The binder covers a pocket on a TcmI family type II polyketide cyclase from Actinomycetota. Strands form the floor, helices supply hydrophobic walls and a polar rim, and a long loop borders one side.

The target sequence is: MSDRTLIVARLKPGGADGVARLFAESDASELPRALGVVRRHLYQFHGLYFHYVEFEGDARAAVERARKRADFQKLSDDLQAYVMAYDPATWRTPKDAMAEEFYRWTPEEGAQGPALRAASRPAAARGDA

The starting design, a helical minibinder of 79 residues, is: NPNIPTEEEAKYFRQLFEKSLREGNYDEFLEELSKFSDEKAERLLARATQGFFIILGAAIEPMYEDLQKRLRELLRRKR

Modelled complex:
Amino acid sequence: MSDRTLIVARLKPGGADGVARLFAESDASELPRALGVVRRHLYQFHGLYFHYVEFEGDARAAVERARKRADFQKLSDDLQAYVMAYDPATWRTPKDAMAEEFYRWTPEEGAQGPALRAASRPAAARGDA
Amino acid sequence: NPNIPTEEEAKYFRQLFEKSLREGNYDEFLEELSKFSDEKAERLLARATQGFFIILGAAIEPMYEDLQKRLRELLRRKR
């Protein structure tokens, strides 16, 4: 039942070390437990910032807790020195910074995805067997 | 392009968004955004909330969509 997201943005030149330090300090504090974060991975590739985060419950609850915390707001502010929108000229909505999950698999859940839900509709619904 | 926010504008609206979070009231934030063109106001909303997106990702979409709907209503009323 964990929620997850993959965030895509740009790193400013030399920003990966700064980002790693900011998250290392924050993740050593009470903040990840307060938000229900259970896993965080950060990657770079040709100036791109990739941030995979998992929450142990409903990630919307994490948003509600985060918005009132001064330590979260400080992390958010400090990251501005290193991370920016994919392209300021084209960034028009937050969805421009989020990767779409289109396939997921675990032993417990099996294969999941929009195309697979459509493909698994009963043959009777398509008028044939 | 006059619809692309400057870094100074983005910083101002980020700070105003943070104030609105602390106070639990977005009326001033939305009113200030509504003084710009529709395109620039939406870009400034995205820039002001960027810090939340780069940490929390998709989880903030409901909050963002609520603010966006309210902003678009204000913009429509001023046209």

All structures and outcomes here come from computation, and none has been measured in an experiment. Each design is built on the incumbent, the best design so far, and ranked against it. Changes always refer to binder residues.

## Design 1: L21T and Y64F

L21, in helix 1, rests against target R67, and Y64, in helix 4, against target P94. The design ranks higher and becomes the incumbent. T21 still meets R67, F64 adds target T93, and binder R22 gains a hydrogen bond to target Q73. Either change could be responsible.

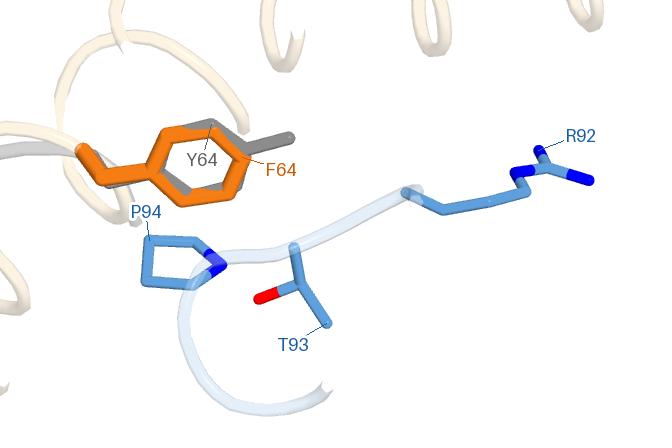
Y64F, with the old side chain in gray, the new one in orange, and target R92, T93 and P94 in blue. Dashes in these pictures mark polar contacts in a single prediction; only those that persist from model to model count as bonds in the text.

## Design 2: I55L

I55, in helix 3, sits among target F72, L75, S76 and L79. Leucine ranks lower. It keeps those neighbors and reaches target F23, but the backbone of binder I54 loses its hydrogen bond to target Y49. Moving the side-chain branch may shift the adjacent backbone.

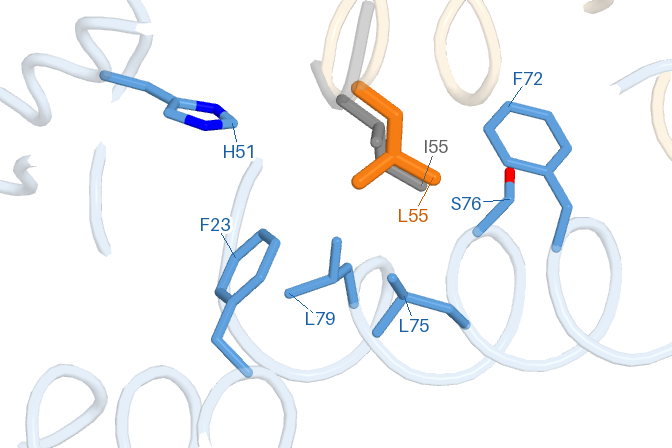
I55L among target F23, F72, L75, S76 and L79.

## Design 3: E18Y

E18, in helix 1, contacts target Q73 and lies near the negative charge of target D77. With tyrosine the design ranks far higher, and the change is kept. Y18 lies along target Q73, S76 and D77, hydrogen bonding to S76 and the D77 backbone, while binder Q15 also bonds to D77. The gain probably combines relief of charge repulsion with a closer fit.

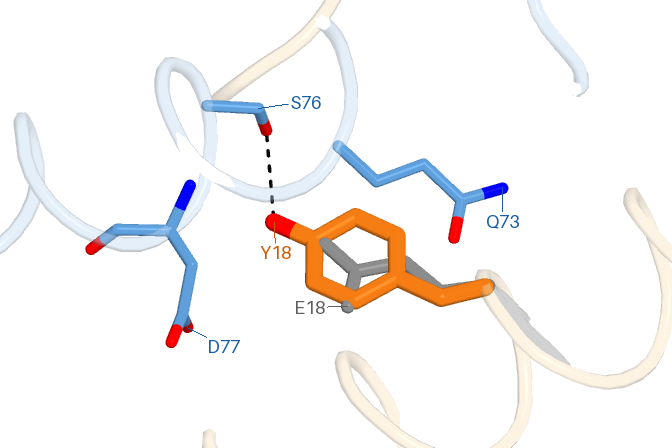
E18Y beside target Q73, S76 and D77.

## Design 4: R14M

R14, in helix 1, forms a salt bridge with target D77 and leans on target Q80. This design ranks far lower. Methionine still reaches Q80 but cannot pair with D77, and binder Y18 loses part of its hold. The salt bridge seems to steady this stretch of helix on the rim.

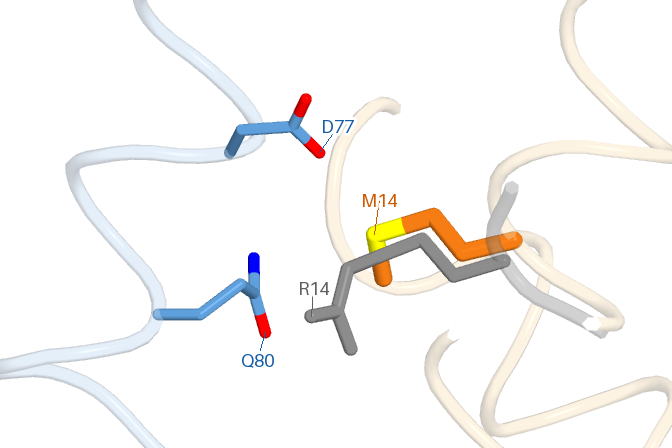
R14M near target D77 and Q80.

## Design 5: Y18R and A59D

Y18 engages target Q73, S76 and D77, while binder A59, in helix 4, touches the target's own A59. The pair ranks far lower. The binder cannot be placed reliably on the target, so there are no contacts to explain the drop or to separate the changes.

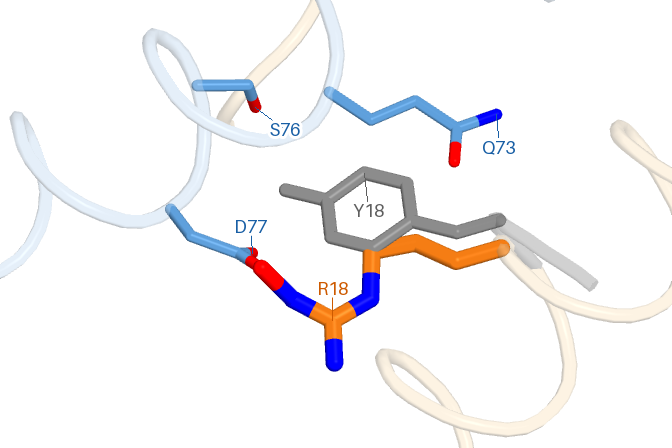
Y18R with target Q73, S76 and D77.

## Design 6: E39F and I55T

In helix 3, E39 makes a salt bridge with target R92, and I55 fills the pocket lined by target F23, F72, L75, S76 and L79. The result ranks far below the incumbent. F39 finds no lasting partner, and T55 keeps only F72 and a hydrogen bond to S76. A small polar group likely suits this greasy pocket poorly, though the lost salt bridge may contribute.

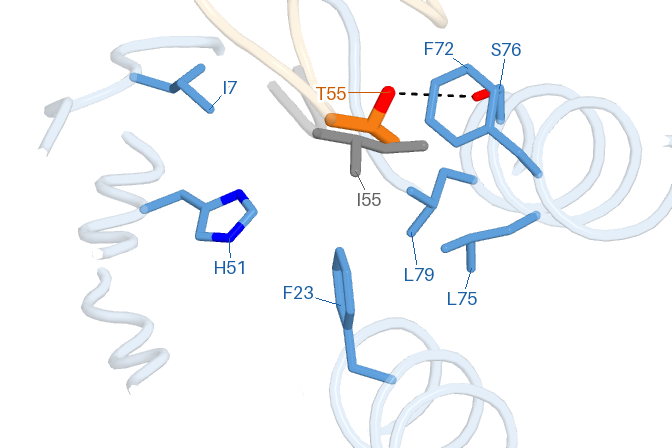
I55T among target F23, F72, L75, S76 and L79.

## Design 7: I55F

Binder I55, spanning the pocket from target F23 to L79, now changes alone. Phenylalanine ranks far lower. Its ring reaches target L31 and L35 but leaves S76 and L79, and binder Y18 also loses S76. The bulkier group apparently fits only by disturbing contacts at the rim.

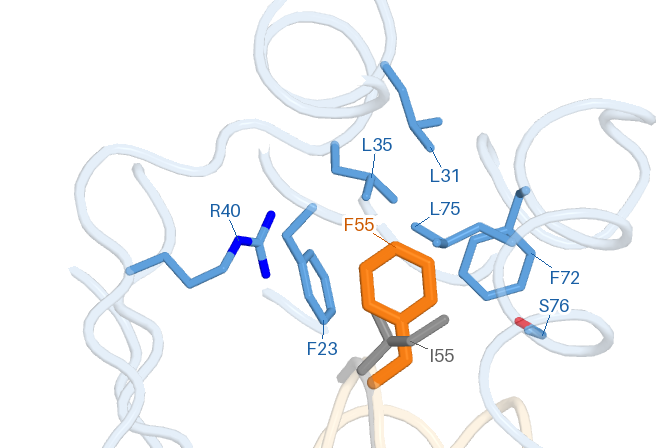
I55F with target F23, L31, L35, F72 and L75.

## Design 8: R14L and Q50R

R14 pairs with target D77. Q50, in helix 3, hydrogen bonds to target Q80 and touches target A85 and W91. Together the changes rank far lower. L14 only grazes D77, and R50 retains just W91. The missing salt bridge could suffice, as in design 4, leaving the effect of R50 uncertain.

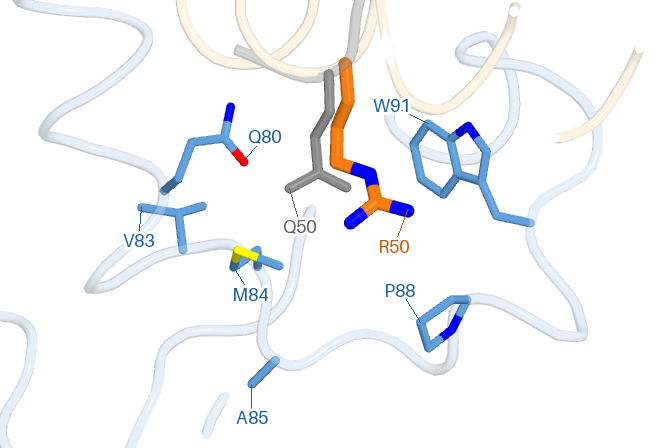
Q50R near target Q80, A85 and W91.

## Design 9: A46L and F53T

Both positions are in helix 3, where A46 touches target R92 and F53 meets target W91 and P94. This design ranks higher, and both changes carry forward. L46 spreads across target W91, R92 and T93, while T53 keeps P94. Better coverage of the loop may outweigh the loss of the ring, but neither change is tested alone. The salt bridge from binder E39 disappears, suggesting it is dispensable.

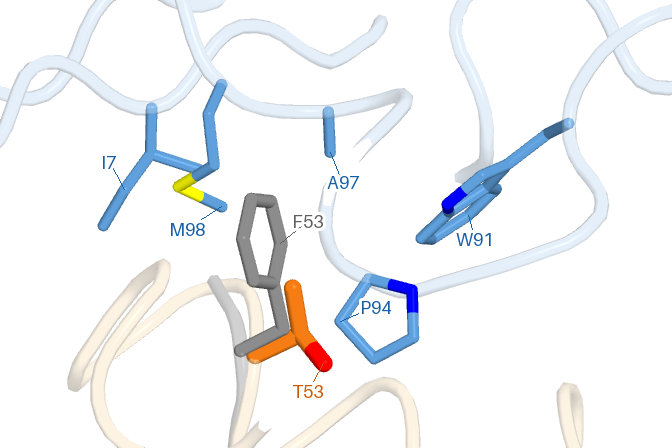
F53T near target W91, P94 and M98.

## Design 10: Y18F and T53K

Y18 hydrogen bonds with target Q73, S76 and D77, and T53 rests on target P94. The combination ranks lower. F18 stays on the rim without those bonds, while K53 reaches target I7 and M98 and bonds to the backbone of target V8 and A97. Either losing the tyrosine hydroxyl or partly burying a charge could explain the cost.

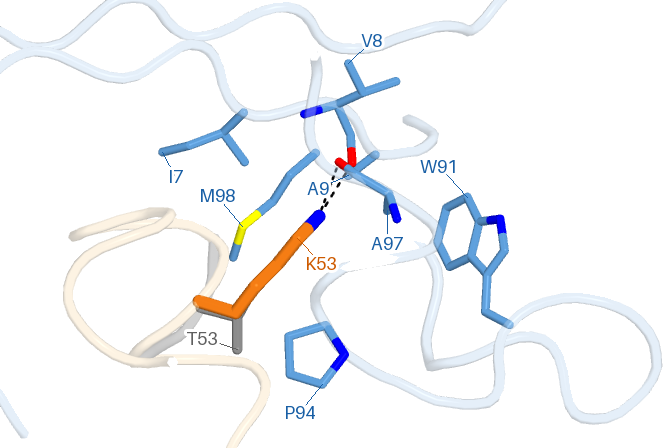
T53K among target I7, V8, P94, A97 and M98.

## Design 11: R22Y and A59V

R22, in helix 1, hydrogen bonds to target Q73, and binder A59 contacts target A59 and R60. The design ranks far lower. Y22 merely brushes target K68 and Q73, while V59 trades R60 for target M1 and V63. The lost hydrogen bond and a beta-branched residue in helix 4 are both plausible causes.

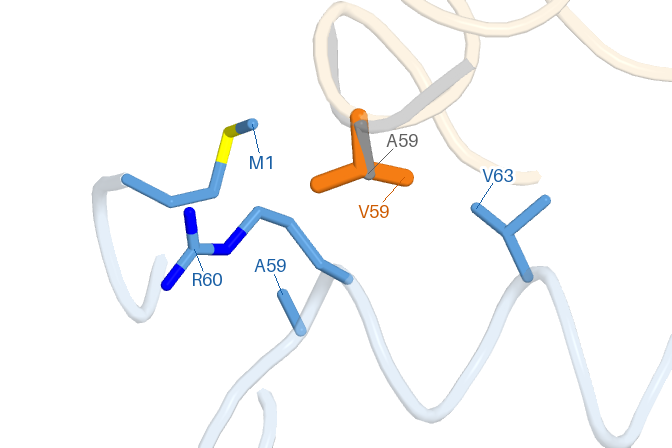
Binder A59V beside target M1, A59, R60 and V63.

## Design 12: I54V and A59L

I54, in helix 3, touches target Y49 and V83, and its backbone bonds to target Y49 and H51. Binder A59 faces target A59 and R60. The ranking is essentially unchanged, so the incumbent stays. V54 preserves the contacts, while L59 gains target F55 and V63 as binder I60 loses V63. Gains and losses may cancel.

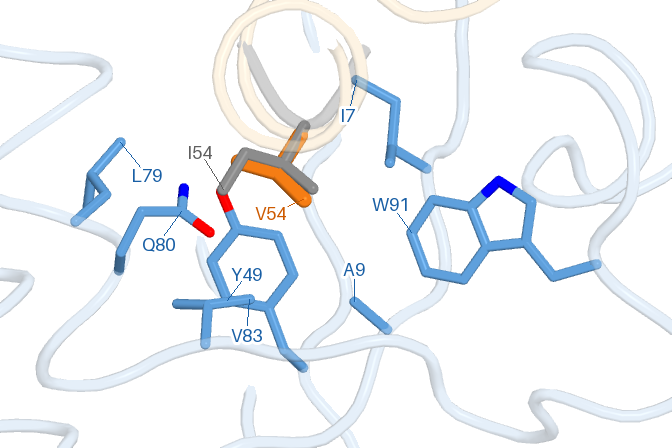
I54V near target Y49, L79 and V83.

## Design 13: A58P

A58 lies early in helix 4, against target M98. Proline ranks about level and is not kept. It retains M98 and adds target T5. Proline is often tolerated in a helix's first turn, which may be why it costs nothing evident.

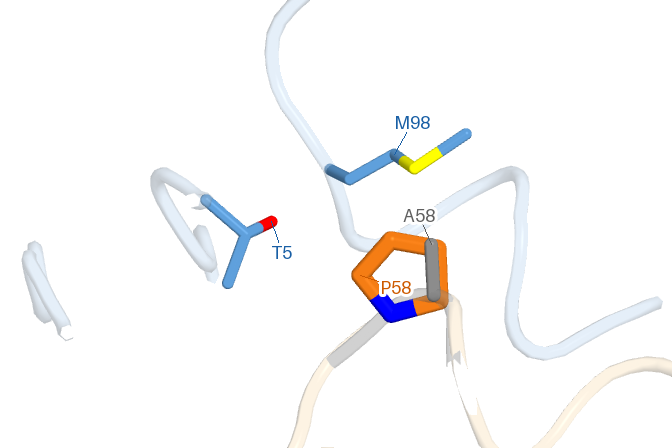
A58P beside target T5 and M98.

## Design 14: R22W

R22 lies against target Q73 and hydrogen bonds to it. Tryptophan ranks lower. It still bonds to Q73 and adds target K68 and A70, so the contacts do not explain the result. A flexible, charged side chain may simply suit this polar edge better than a ring.

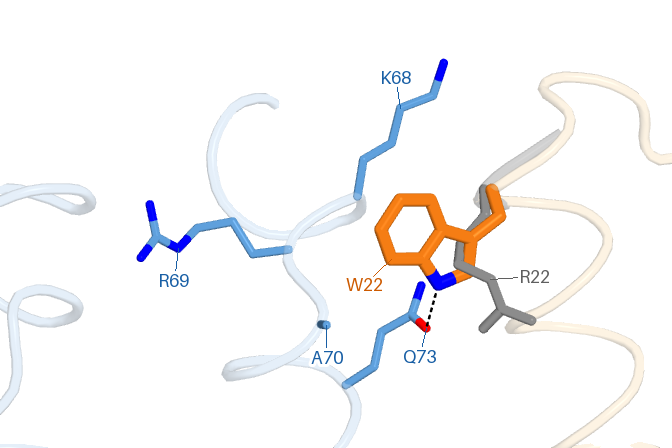
R22W near target K68, A70 and Q73.

## Design 15: I55V

I55 contacts target F23, F72, L75, S76 and L79. Shortened by one carbon, it gives a design that ranks lower. V55 no longer reaches S76 or L79, and binder Y18 loses its bond to S76. Taken with leucine, threonine and phenylalanine, this suggests the pocket selects for both the size and the shape of isoleucine.

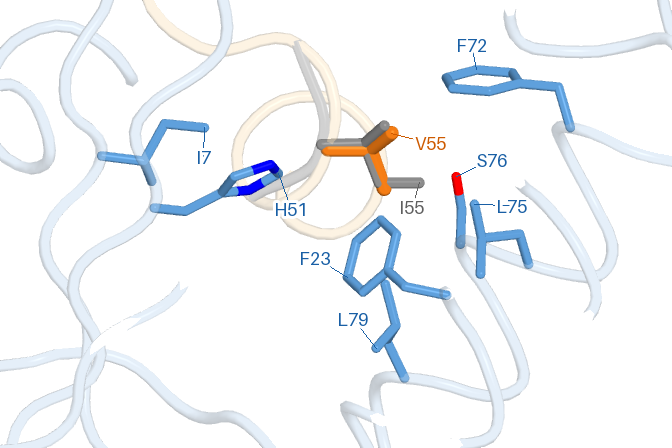
I55V among target F23, F72, L75, S76 and L79.

## Design 16: R14P and A58L

R14 engages target D77 and Q80, and A58 touches target M98. These changes rank far lower. P14 has no stable contact with the target, whereas L58 adds target K95 and a backbone bond to target T5. The lost salt bridge is again the likely cause, perhaps compounded by proline straining helix 1.

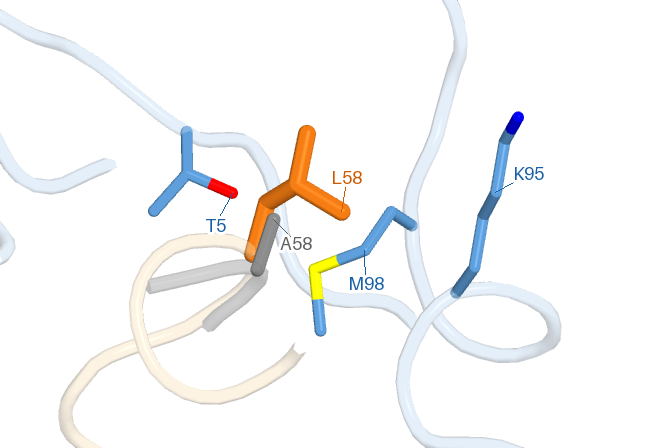
A58L beside target T5, K95 and M98.

## Design 17: Y18L and I54V

Y18 covers target Q73, S76 and D77, while I54 meets target Y49, H51 and V83. The design roughly ties with the incumbent, which is retained. V54 keeps its contacts, and L18 still touches Q73 and D77 without the tyrosine's side-chain hydrogen bonds. This suggests that design 3 owes more to removing the charge and covering the rim than to those bonds.

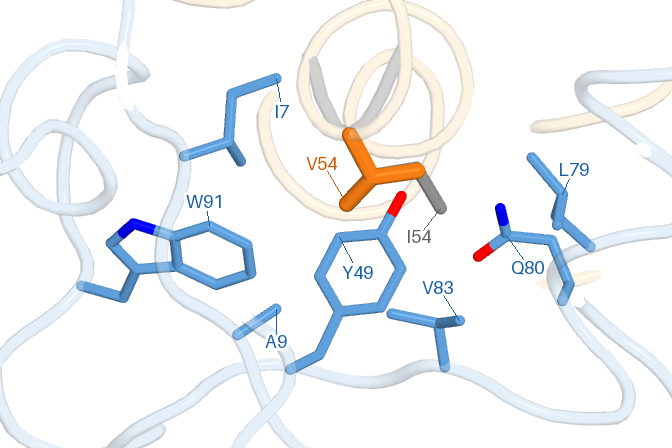
I54V with target Y49, L79 and V83.

## Design 18: F64Y

F64 rests on target T93 and P94. Restoring the starting tyrosine leaves the rank about the same, and phenylalanine stays. Y64 touches only P94, so the T93 contact appears to matter little in this setting.

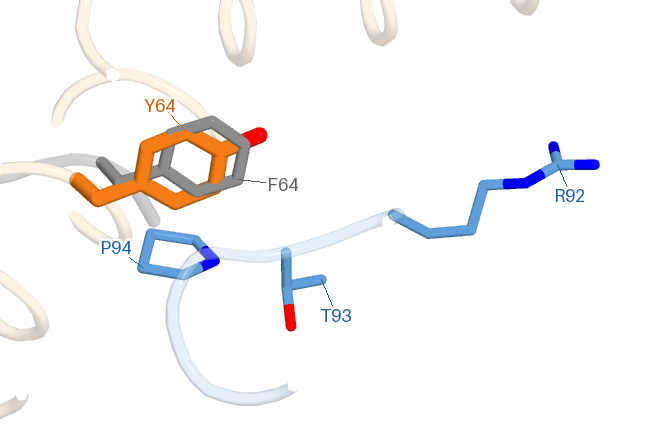
F64Y near target R92, T93 and P94.

## Design 19: G24D and Q50F

G24, in the loop after helix 1, has no regular partner on the target, and Q50 hydrogen bonds to target Q80. The pair ranks higher and is adopted. D24 forms salt bridges with target R67 and K68, while F50 exchanges the hydrogen bond for packing against target V83, M84, A85 and W91. Matching charges and covering a hydrophobic patch could each help, and their shares are unknown.

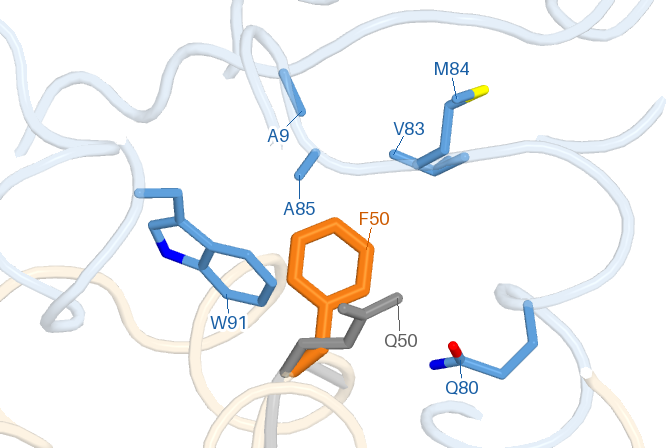
Q50F among target Q80, V83, M84, A85 and W91.

## The resulting binder

Design 19 is the best overall. It carries E18Y, L21T, G24D, A46L, Q50F, F53T and Y64F, ranks far higher than the start, and has a confidently predicted interface.

Its sequence is: NPNIPTEEEAKYFRQLFYKSTREDNYDEFLEELSKFSDEKAERLLLRATFGFTIILGAAIEPMFEDLQKRLRELLRRKR

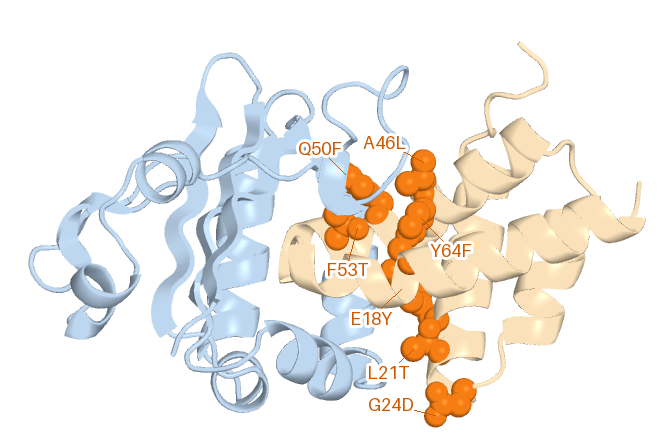
The whole final complex, with the target in pale blue, the binder in pale orange, and side chains that differ from the start as orange spheres.

## What this target wants

The predictions favor a hydrophobic center formed by binder F52, I54, I55 and L56, with the backbone at 54 bonded to target Y49 and H51. Position 55 prefers isoleucine to every alternative tried, whereas 54 also accepts valine.

Along the rim, they favor arginine at binder position 14 to pair with target D77, an uncharged tyrosine or leucine at 18, and arginine at 22 against target Q73. Leucine at 46 and phenylalanine at 50 suit the loop around target W91, and aspartate at 24 complements target R67 and K68, although each of these three is supported only by a paired change. Binder positions 58 and 64 allow some variation.

For predicted binding, avoid removing the charge at 14, placing an acid at 18, putting an aromatic ring at 22, or altering the size, branching or polarity of 55.